Nanobody design against a SAM-dependent methyltransferase domain

The surface covered by the nanobody was a largely hydrophobic patch of strands and adjoining loops, with a lysine at one edge. It belonged to a SAM-dependent MTase RsmB/NOP-type domain-containing protein from a marine sediment metagenome. All structures and effects on binding were a prediction model's estimates, and none was measured.

Target: MLKSGLLSLKSGGKLLYCTCSIAPEENELVVNEILKKMENYSIIEIFKDFGVPGLNNVFGIDLIEDLKLSQRLYPHIHDTIGFYFCLIKKLN

Starting nanobody: QVQLQESGGGLVQPGGSLRLSCAASGSDIKDHPIGWYRQAPGKQREPVAISASEGEAMYAEPVKGRFTISRDNAQNKVYLQMNSLKPEDTAVYYCWLFDIDREENSWGQGTQVTVSS

This is the structural model for those sequences.
């Protein structure tokens, strides 16, 4: 779904990938597997002065650098569930 | 530039309900993330409910099952239905929108919700 959505974008088009999970396997690793072989996309930071940057190293493996521009939100300090946001733009 | 105006806050007893409304102007809310954050006294602003797109909503754990976010694209509004309110829900509630096309965040001025006997 994410890959087909990205391929269908017009130049300058944007797609938001989001989940209610803290697991990298549902978040950064998904985006990394798709974008690591695609040159024509960038990640855009949504929240300014809020949220935590996405992971760009998971299990000792370096992911694409742009994943630092994806963002995680944690609603409570006692909550283990958070939100992941990754806004992707098609460049050409 | 999108402008957001909240309404519907007030004083309510524990177990009660309120419905917050947020009217947007300056852009169509369709296809933009829009939602609600809250800030209790002495605490940081935190997400409560976010509608990433029509039909997709995310909730903070403490409000799941009690709060429902919904959109009215025709009136360019978003709502937060708050049921089974607890004193811990007392906060200023802010409407938030991210305009994907302009890459801009917008915040409302906030509406006070007080849950007290």
């Amino acid at each position: 779904m994410l890959k087909s959505g990205l391929l269908s974008l017009k130049s300058g088009g944007k797609l938001l990938y989001c989940t209610c999970s803290i697991a990298p396997e549902e978040n950064e690793l998904v985006v990394n597997e798709i974008l690591k072989k695609m040159e024509n996309y960038s990640i855009i930071e949504i929240f300014k002065d809020f949220g935590v940057p996405g992971l760009n190293n998971v299990f000792g493996i370096d992911l694409i650098e742009d994943l630092k521009l994806s963002q995680r939100l944690y609603p409570h300090i006692h909550d283990t569930i958070g939100f992941y946001f990754c806004l992707i733009k098609k460049l050409n | 530039q999108v402008q957001l105006q909240e309404s519907g806050g007030g004083l309510v007893q524990p177990g009660g309900s309120l419905r917050l409304s947020c009217a947007a102007s300056g852009s169509d809310i369709k296809d933009h993330p829009i939602g609600w954050y809250r800030q209790a006294p002495g605490k940081q602003r935190e997400p409560v409910a976010i509608s990433a797109s029509e039909g997709e909503a995310m909730y903070a754990e403490p409000v799941k099952g009690r709060f429902t976010i919904s959109r009215d694209n025709a009136q360019n509004k978003v709502y937060l239905q708050m049921n089974s309110l607890k004193p811990e829900d007392t906060a200023v509630y802010y409407c938030w929108l991210f305009d994907i096309d302009r890459e801009e965040n917008s915040w409302g001025q906030g509406t006070q919700v007080t849950v007290s006997s």

Residues were numbered sequentially along each chain, without an antibody numbering scheme. Each candidate was built from and compared with the reference, the best design up to that point. All mutations were in the nanobody, and target residues are marked as such.

The first candidate combined p.Ile34Trp in CDR1 with p.Ala52Pro and p.Met58Ile in CDR2. Ile34 had no steady contact, Ala52 grazed target Leu16 and Cys18, and Met58 lay against target Cys18, Cys20, Phe83 and Phe85. The predicted verdict was beneficial, and this became the reference. Ile58 traded target Phe85 for Thr19, while Trp34 and Pro52 made no steady contact. Framework Ala60 reached target Phe83, and Tyr37 left target Phe50. A branched side chain may have suited position 58, but no mutation was tested alone.

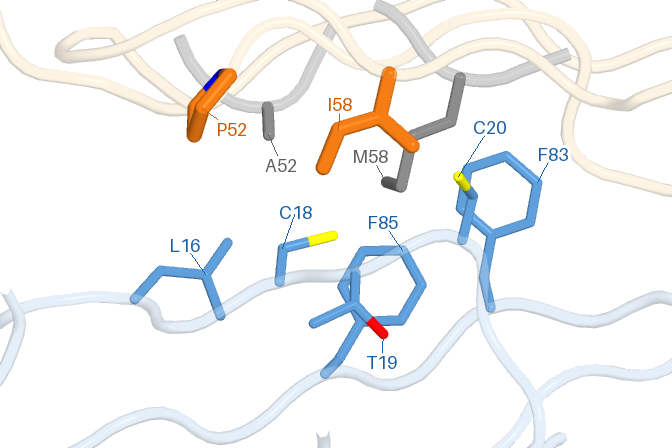
Mutations p.Met58Ile and p.Ala52Pro, with old side chains gray, new ones orange and target residues, including Cys18, Thr19 and Phe83, blue. Throughout, dashed lines are the polar contacts of just the one model drawn; a bond that most other predictions lack is treated as absent in the text.

Next came p.Gly55Asp, at a CDR2 position without steady contact, and p.Asp101Thr, where the CDR3 aspartate brushed target Lys14. The modelled complex was far more stable, and both mutations entered the reference. Asp55 still lacked a partner and Thr101 only skimmed the lysine, although Pro52 now rested on target Cys18. These contacts did not explain so large a gain.

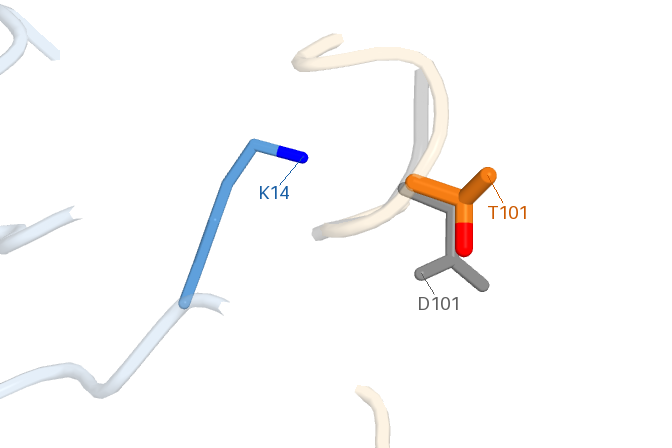
Mutation p.Asp101Thr beside target Lys14.

In CDR3, p.Phe98Ile replaced a ring lying on target Ile46 and Leu87, and p.Thr101Trp enlarged the residue near target Lys14. This variant was predicted to bind far less strongly than the reference. No reliable pose emerged. Isoleucine may have covered the two aliphatic side chains poorly, or tryptophan may have crowded the loop.

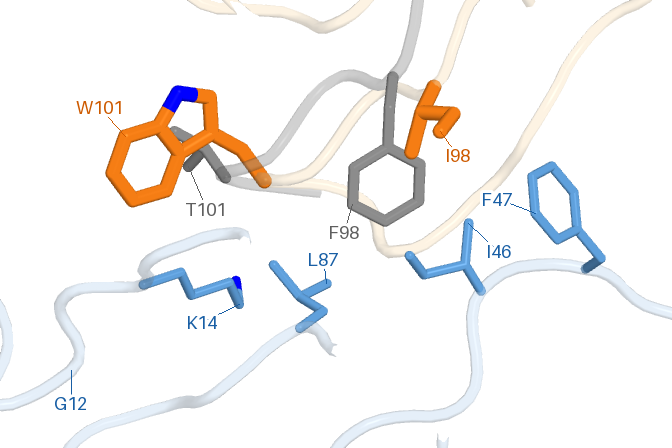
Mutations p.Phe98Ile and p.Thr101Trp with target Lys14, Ile46 and Leu87.

Another candidate carried p.Ile58Arg, p.Phe98Gly and p.Asn105Arg. Ile58 had covered target Cys18, Thr19, Cys20 and Phe83, Phe98 had met target Ile46 and Leu87, and CDR3 Asn105 had hydrogen-bonded to the backbone of target Ile46. Adding these was expected to make binding much weaker. The model could not place the nanobody with confidence, plausibly because a charge faced a nonpolar patch and a packing ring was gone.

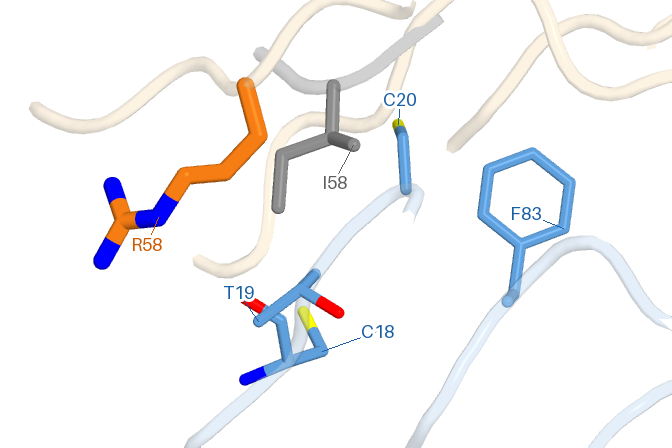
Mutation p.Ile58Arg against target Cys18, Thr19, Cys20 and Phe83.

The CDR2 pair p.Pro52Met and p.Tyr59Asp replaced a proline that by then sat on target Leu16 and Cys18, and a tyrosine that lightly touched target Cys20 and Phe83. Predicted affinity was greatly reduced. Met52 kept both partners, and Asp59 grazed only target Phe83. With contacts so similar, the cost may have lain in losing proline's rigidity or bringing a charge near hydrophobic surface.

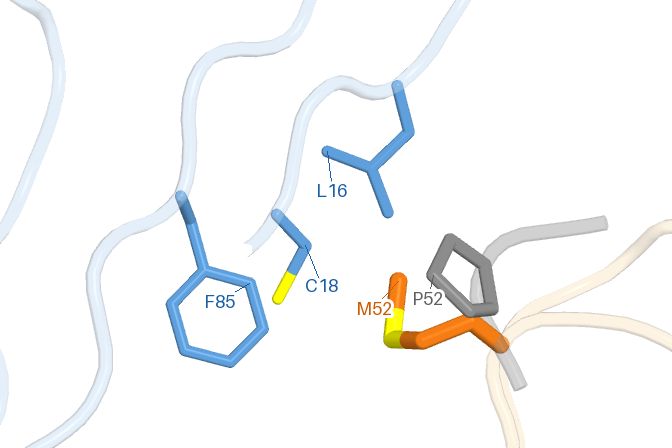
Mutation p.Pro52Met with target Leu16, Cys18 and Phe85.

The same p.Pro52Met was combined with p.Ala57Ile, at a position without steady contact, and p.Ile58Phe, on the target's Cys18 to Cys20 stretch and Phe83. The computed verdict was strongly detrimental. The pose shifted: Met52 lay on target Leu16, Phe47 and Phe85, Phe58 moved to target Pro75 and Phe83, and Ile57 brushed that same phenylalanine. Framework Pro47 lost target Leu73 and Phe83 but gained Phe50. The bulkier CDR2 probably no longer fitted its former seat.

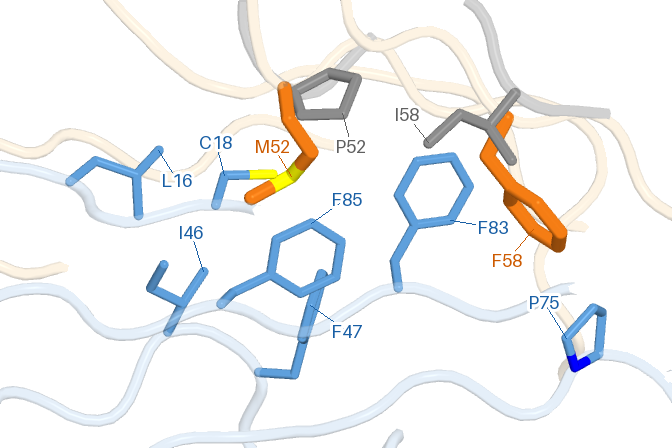
Mutations p.Ile58Phe and p.Pro52Met near target Leu16, Pro75 and Phe83, with the old binder overlaid on the new pose.

Mutation p.Ile50Val shortened a CDR2 side chain resting on target Cys18, Phe83 and Phe85, while p.Asn105Ile replaced the hydrogen-bond partner of target Ile46. The complex was predicted to be far less stable. Val50 no longer reached target Cys18, and Ile105 exchanged its hydrogen bond for packing on target Phe47. New contacts elsewhere, including a salt bridge from Glu103 to target Lys89, apparently did not compensate.

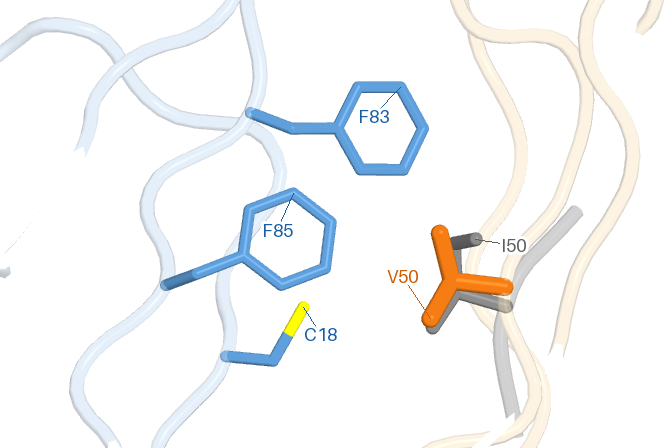
Mutation p.Ile50Val over target Cys18, Phe83 and Phe85.

Pairing p.Phe98Ile with p.Asn105Ser altered both the ring on target Ile46 and Leu87 and the amide bonded to the target backbone. The variant seemed, in the model, to bind far less strongly. Its pose was uncertain. Both replacements were smaller and may have fallen short of target Ile46.

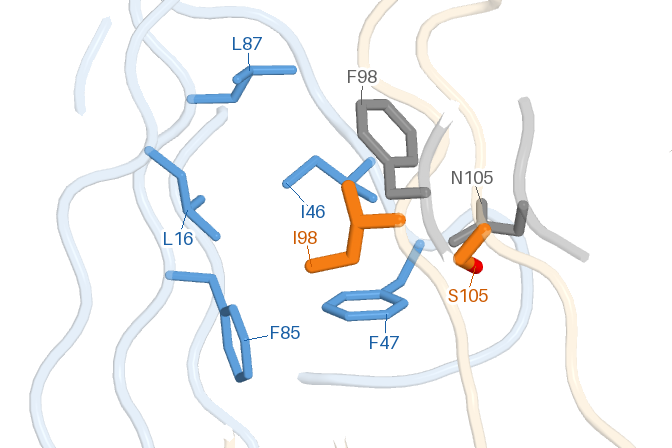
Mutations p.Phe98Ile and p.Asn105Ser around target Ile46, Phe47 and Leu87.

The CDR3 mutations p.Ile100Thr and p.Glu103Ser addressed target Lys14. Ile100 had hydrogen-bonded to it through the backbone and packed against it and target Leu87, while Glu103 had formed a salt bridge with it and touched target Ile44. Together they were expected to weaken binding greatly. No dependable pose remained. Small polar residues presumably supplied neither the countercharge nor nonpolar cover for the lysine's long chain.

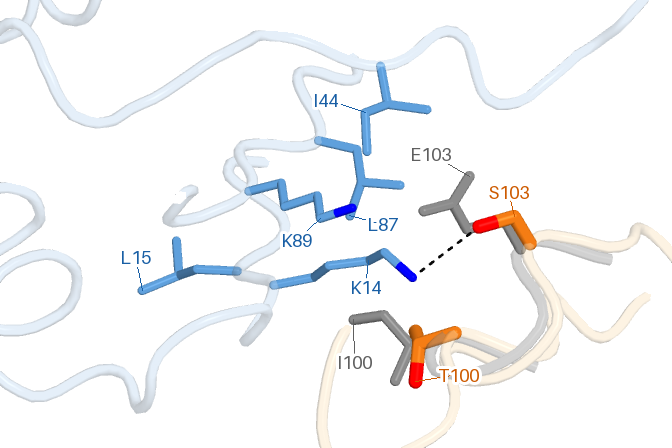
Mutations p.Ile100Thr and p.Glu103Ser with target Lys14, Ile44 and Leu87.

One candidate joined p.Ile50Trp, facing target Cys18, Phe83 and Phe85, to p.Trp96Phe, where the CDR3 indole lay on target Phe47 and Phe85. Computed affinity fell sharply. The model found no convincing arrangement. Tryptophan may have been too large at 50, or phenylalanine too small at 96.

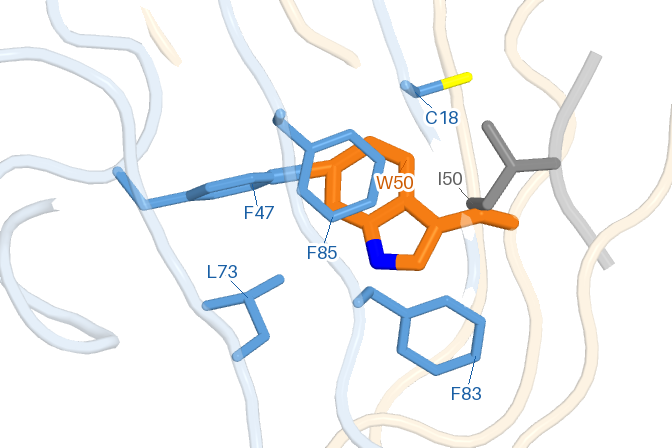
Mutation p.Ile50Trp among target Cys18, Phe83 and Phe85.

Mutations p.Pro52Arg and p.Ile100Arg replaced residues packed on target Leu16 and Cys18, and on target Lys14 and Leu87, respectively. The predicted effect was highly detrimental. The binding mode was unresolved. Arginine probably matched the nonpolar surface badly at 52, and could have been repelled by the lysine at 100.

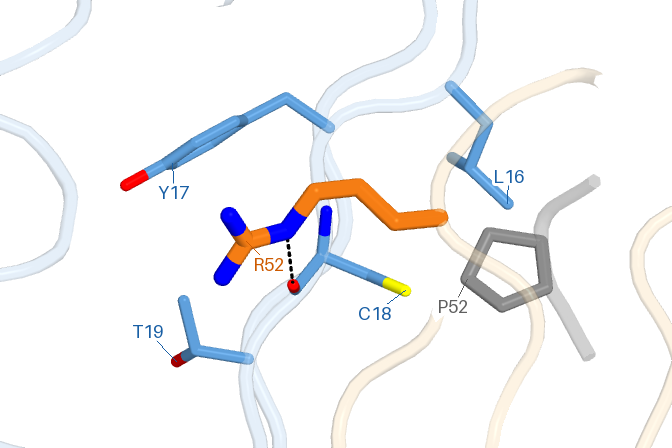
Mutation p.Pro52Arg near target Leu16 and Cys18.

Mutation p.Pro52Met, over target Leu16 and Cys18, was also tried with p.Ile58Val, which trimmed the side chain on target Cys18 to Cys20 and Phe83. The modelled complex was much less stable. No pose could be trusted. All three Met52 candidates had fared badly, which cast suspicion on the methionine without isolating it.

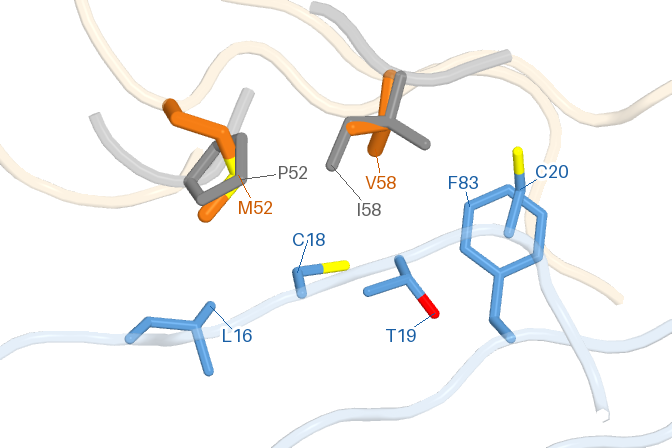
Mutations p.Ile58Val and p.Pro52Met near target Leu16, Cys18 and Phe83, with the variant overlaid on the earlier pose.

With p.Ile100Lys and p.Glu103Asn, the two residues holding target Lys14 were changed again. The variant appeared to bind far less strongly in the prediction. It had no well-defined pose. Removing the acid while adding a positive charge likely turned attraction to the lysine into repulsion.

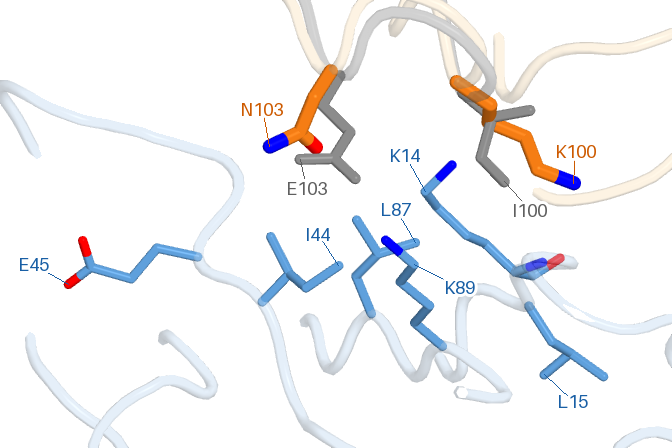
Mutations p.Glu103Asn and p.Ile100Lys near target Lys14 and Ile44, with the variant overlaid on the earlier pose.

Mutation p.Pro52Tyr put an aromatic ring where proline had met target Leu16 and Cys18, and p.Thr101Ile removed a hydroxyl at the fringe of target Lys14. Much weaker binding was predicted. The placement was unreliable. As with methionine and arginine, a larger residue at 52 may have disturbed CDR2.

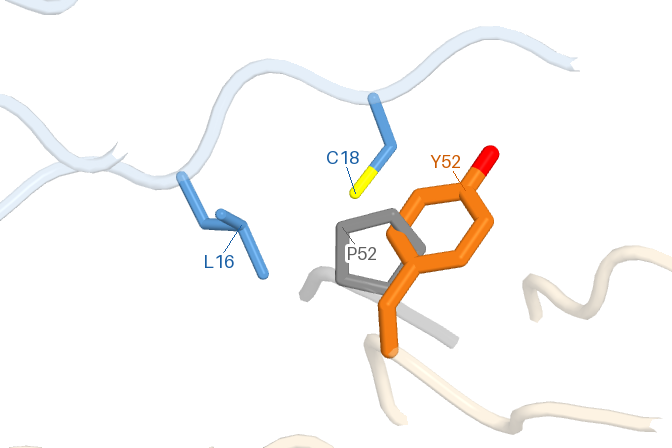
Mutation p.Pro52Tyr beside target Leu16 and Cys18.

The pair p.Ile58Thr and p.Asn105His changed the residue on target Cys18 to Cys20 and Phe83, and the one bonded to target Ile46. Predicted affinity was about unchanged, and the reference stayed. Thr58 lost only target Cys18. His105 preserved the backbone hydrogen bond and added packing on target Ile46 and Phe47, perhaps offsetting that loss.

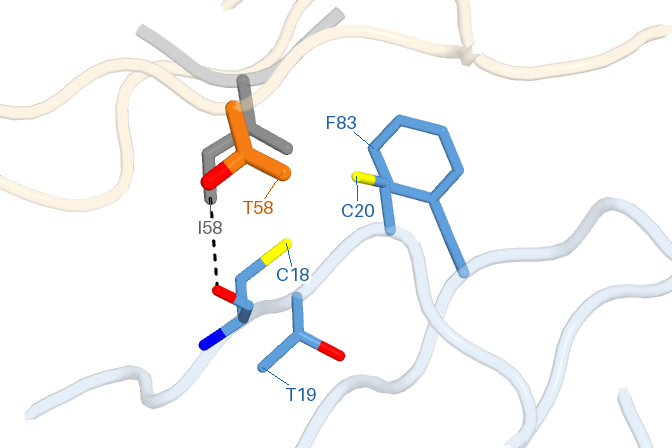
Mutation p.Ile58Thr with target Cys18, Thr19, Cys20 and Phe83.

A further candidate combined p.Pro33Trp, p.Trp96Met and p.Glu103Tyr. CDR1 Pro33 had rested on target Leu16, Trp96 on target Phe47 and Phe85, and Glu103 on target Lys14 and Ile44. The modelled verdict was severely detrimental. No credible pose was obtained. Added bulk, lost aromatic packing and the missing salt bridge could each have contributed.

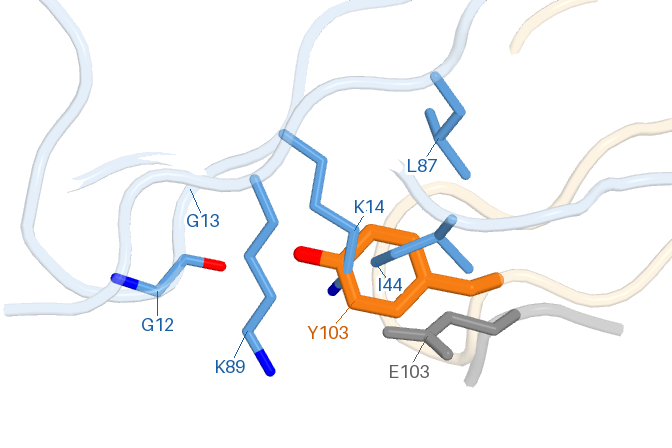
Mutation p.Glu103Tyr near target Lys14 and Ile44, with the variant overlaid on the earlier pose.

Mutation p.Pro33Ala, opposite target Leu16, was paired with p.Ile58Leu, on target Cys18 to Cys20 and Phe83. The complex was computed to be more stable, and this candidate became the reference. Leu58 kept the same partners, while Ala33 only grazed target Leu16. Pro52 left that leucine, and Ile100 lost target Leu87 and its hydrogen bond to target Lys14. The contacts did not account for the gain.

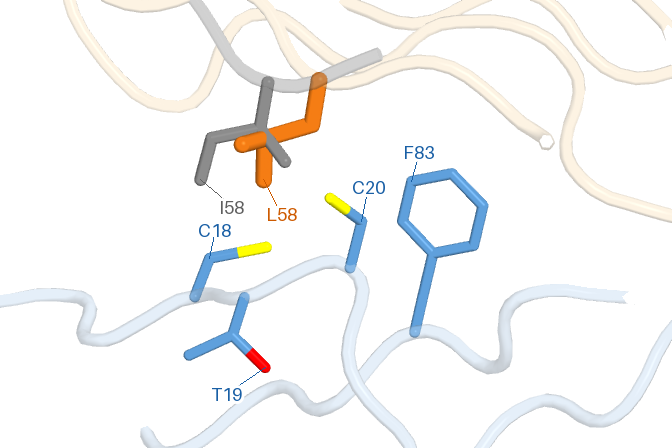
Mutation p.Ile58Leu against target Cys18, Thr19, Cys20 and Phe83.

That candidate was the best overall, carrying p.Pro33Ala, p.Ile34Trp, p.Ala52Pro, p.Gly55Asp, p.Met58Leu and p.Asp101Thr. It was predicted to bind far better than the start, with moderate confidence in the interface, where Thr101 now made a backbone hydrogen bond to target Lys14.

Final nanobody: QVQLQESGGGLVQPGGSLRLSCAASGSDIKDHAWGWYRQAPGKQREPVAISPSEDEALYAEPVKGRFTISRDNAQNKVYLQMNSLKPEDTAVYYCWLFDITREENSWGQGTQVTVSS

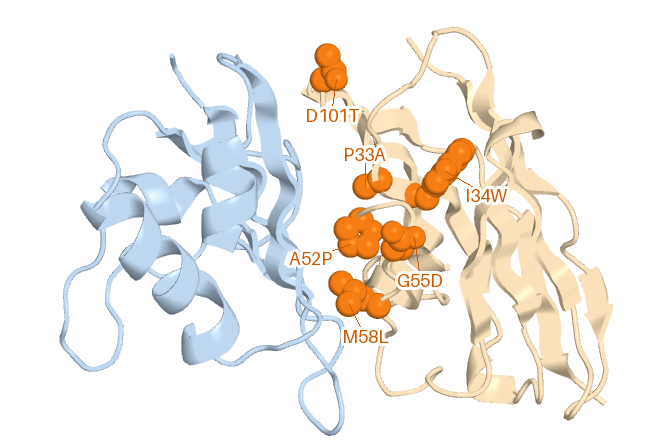
The final complex, with the target pale blue, the binder pale orange and side chains differing from the start as orange spheres.

The predictions favored a closely fitted hydrophobic face, although mutations always came in groups and single-position preferences remained inferences. Around target Cys18, Phe83 and Phe85, they favored Ile50, a compact Pro52 and a medium aliphatic residue such as Leu58, with framework Pro47 covering target Leu73 and Phe83. In CDR3, they favored aromatic Trp96 on target Phe47 and Phe85, and Phe98 on target Ile46 and Leu87. Target Lys14 was best met by nonpolar Ile100 and acidic Glu103, and the backbone of target Ile46 by a hydrogen-bonding asparagine or histidine at 105. The changes to avoid were large residues at 52, resizing Ile50, shrinking the CDR3 aromatics, removing the acid at 103, and placing positive charge on the hydrophobic patch or beside target Lys14.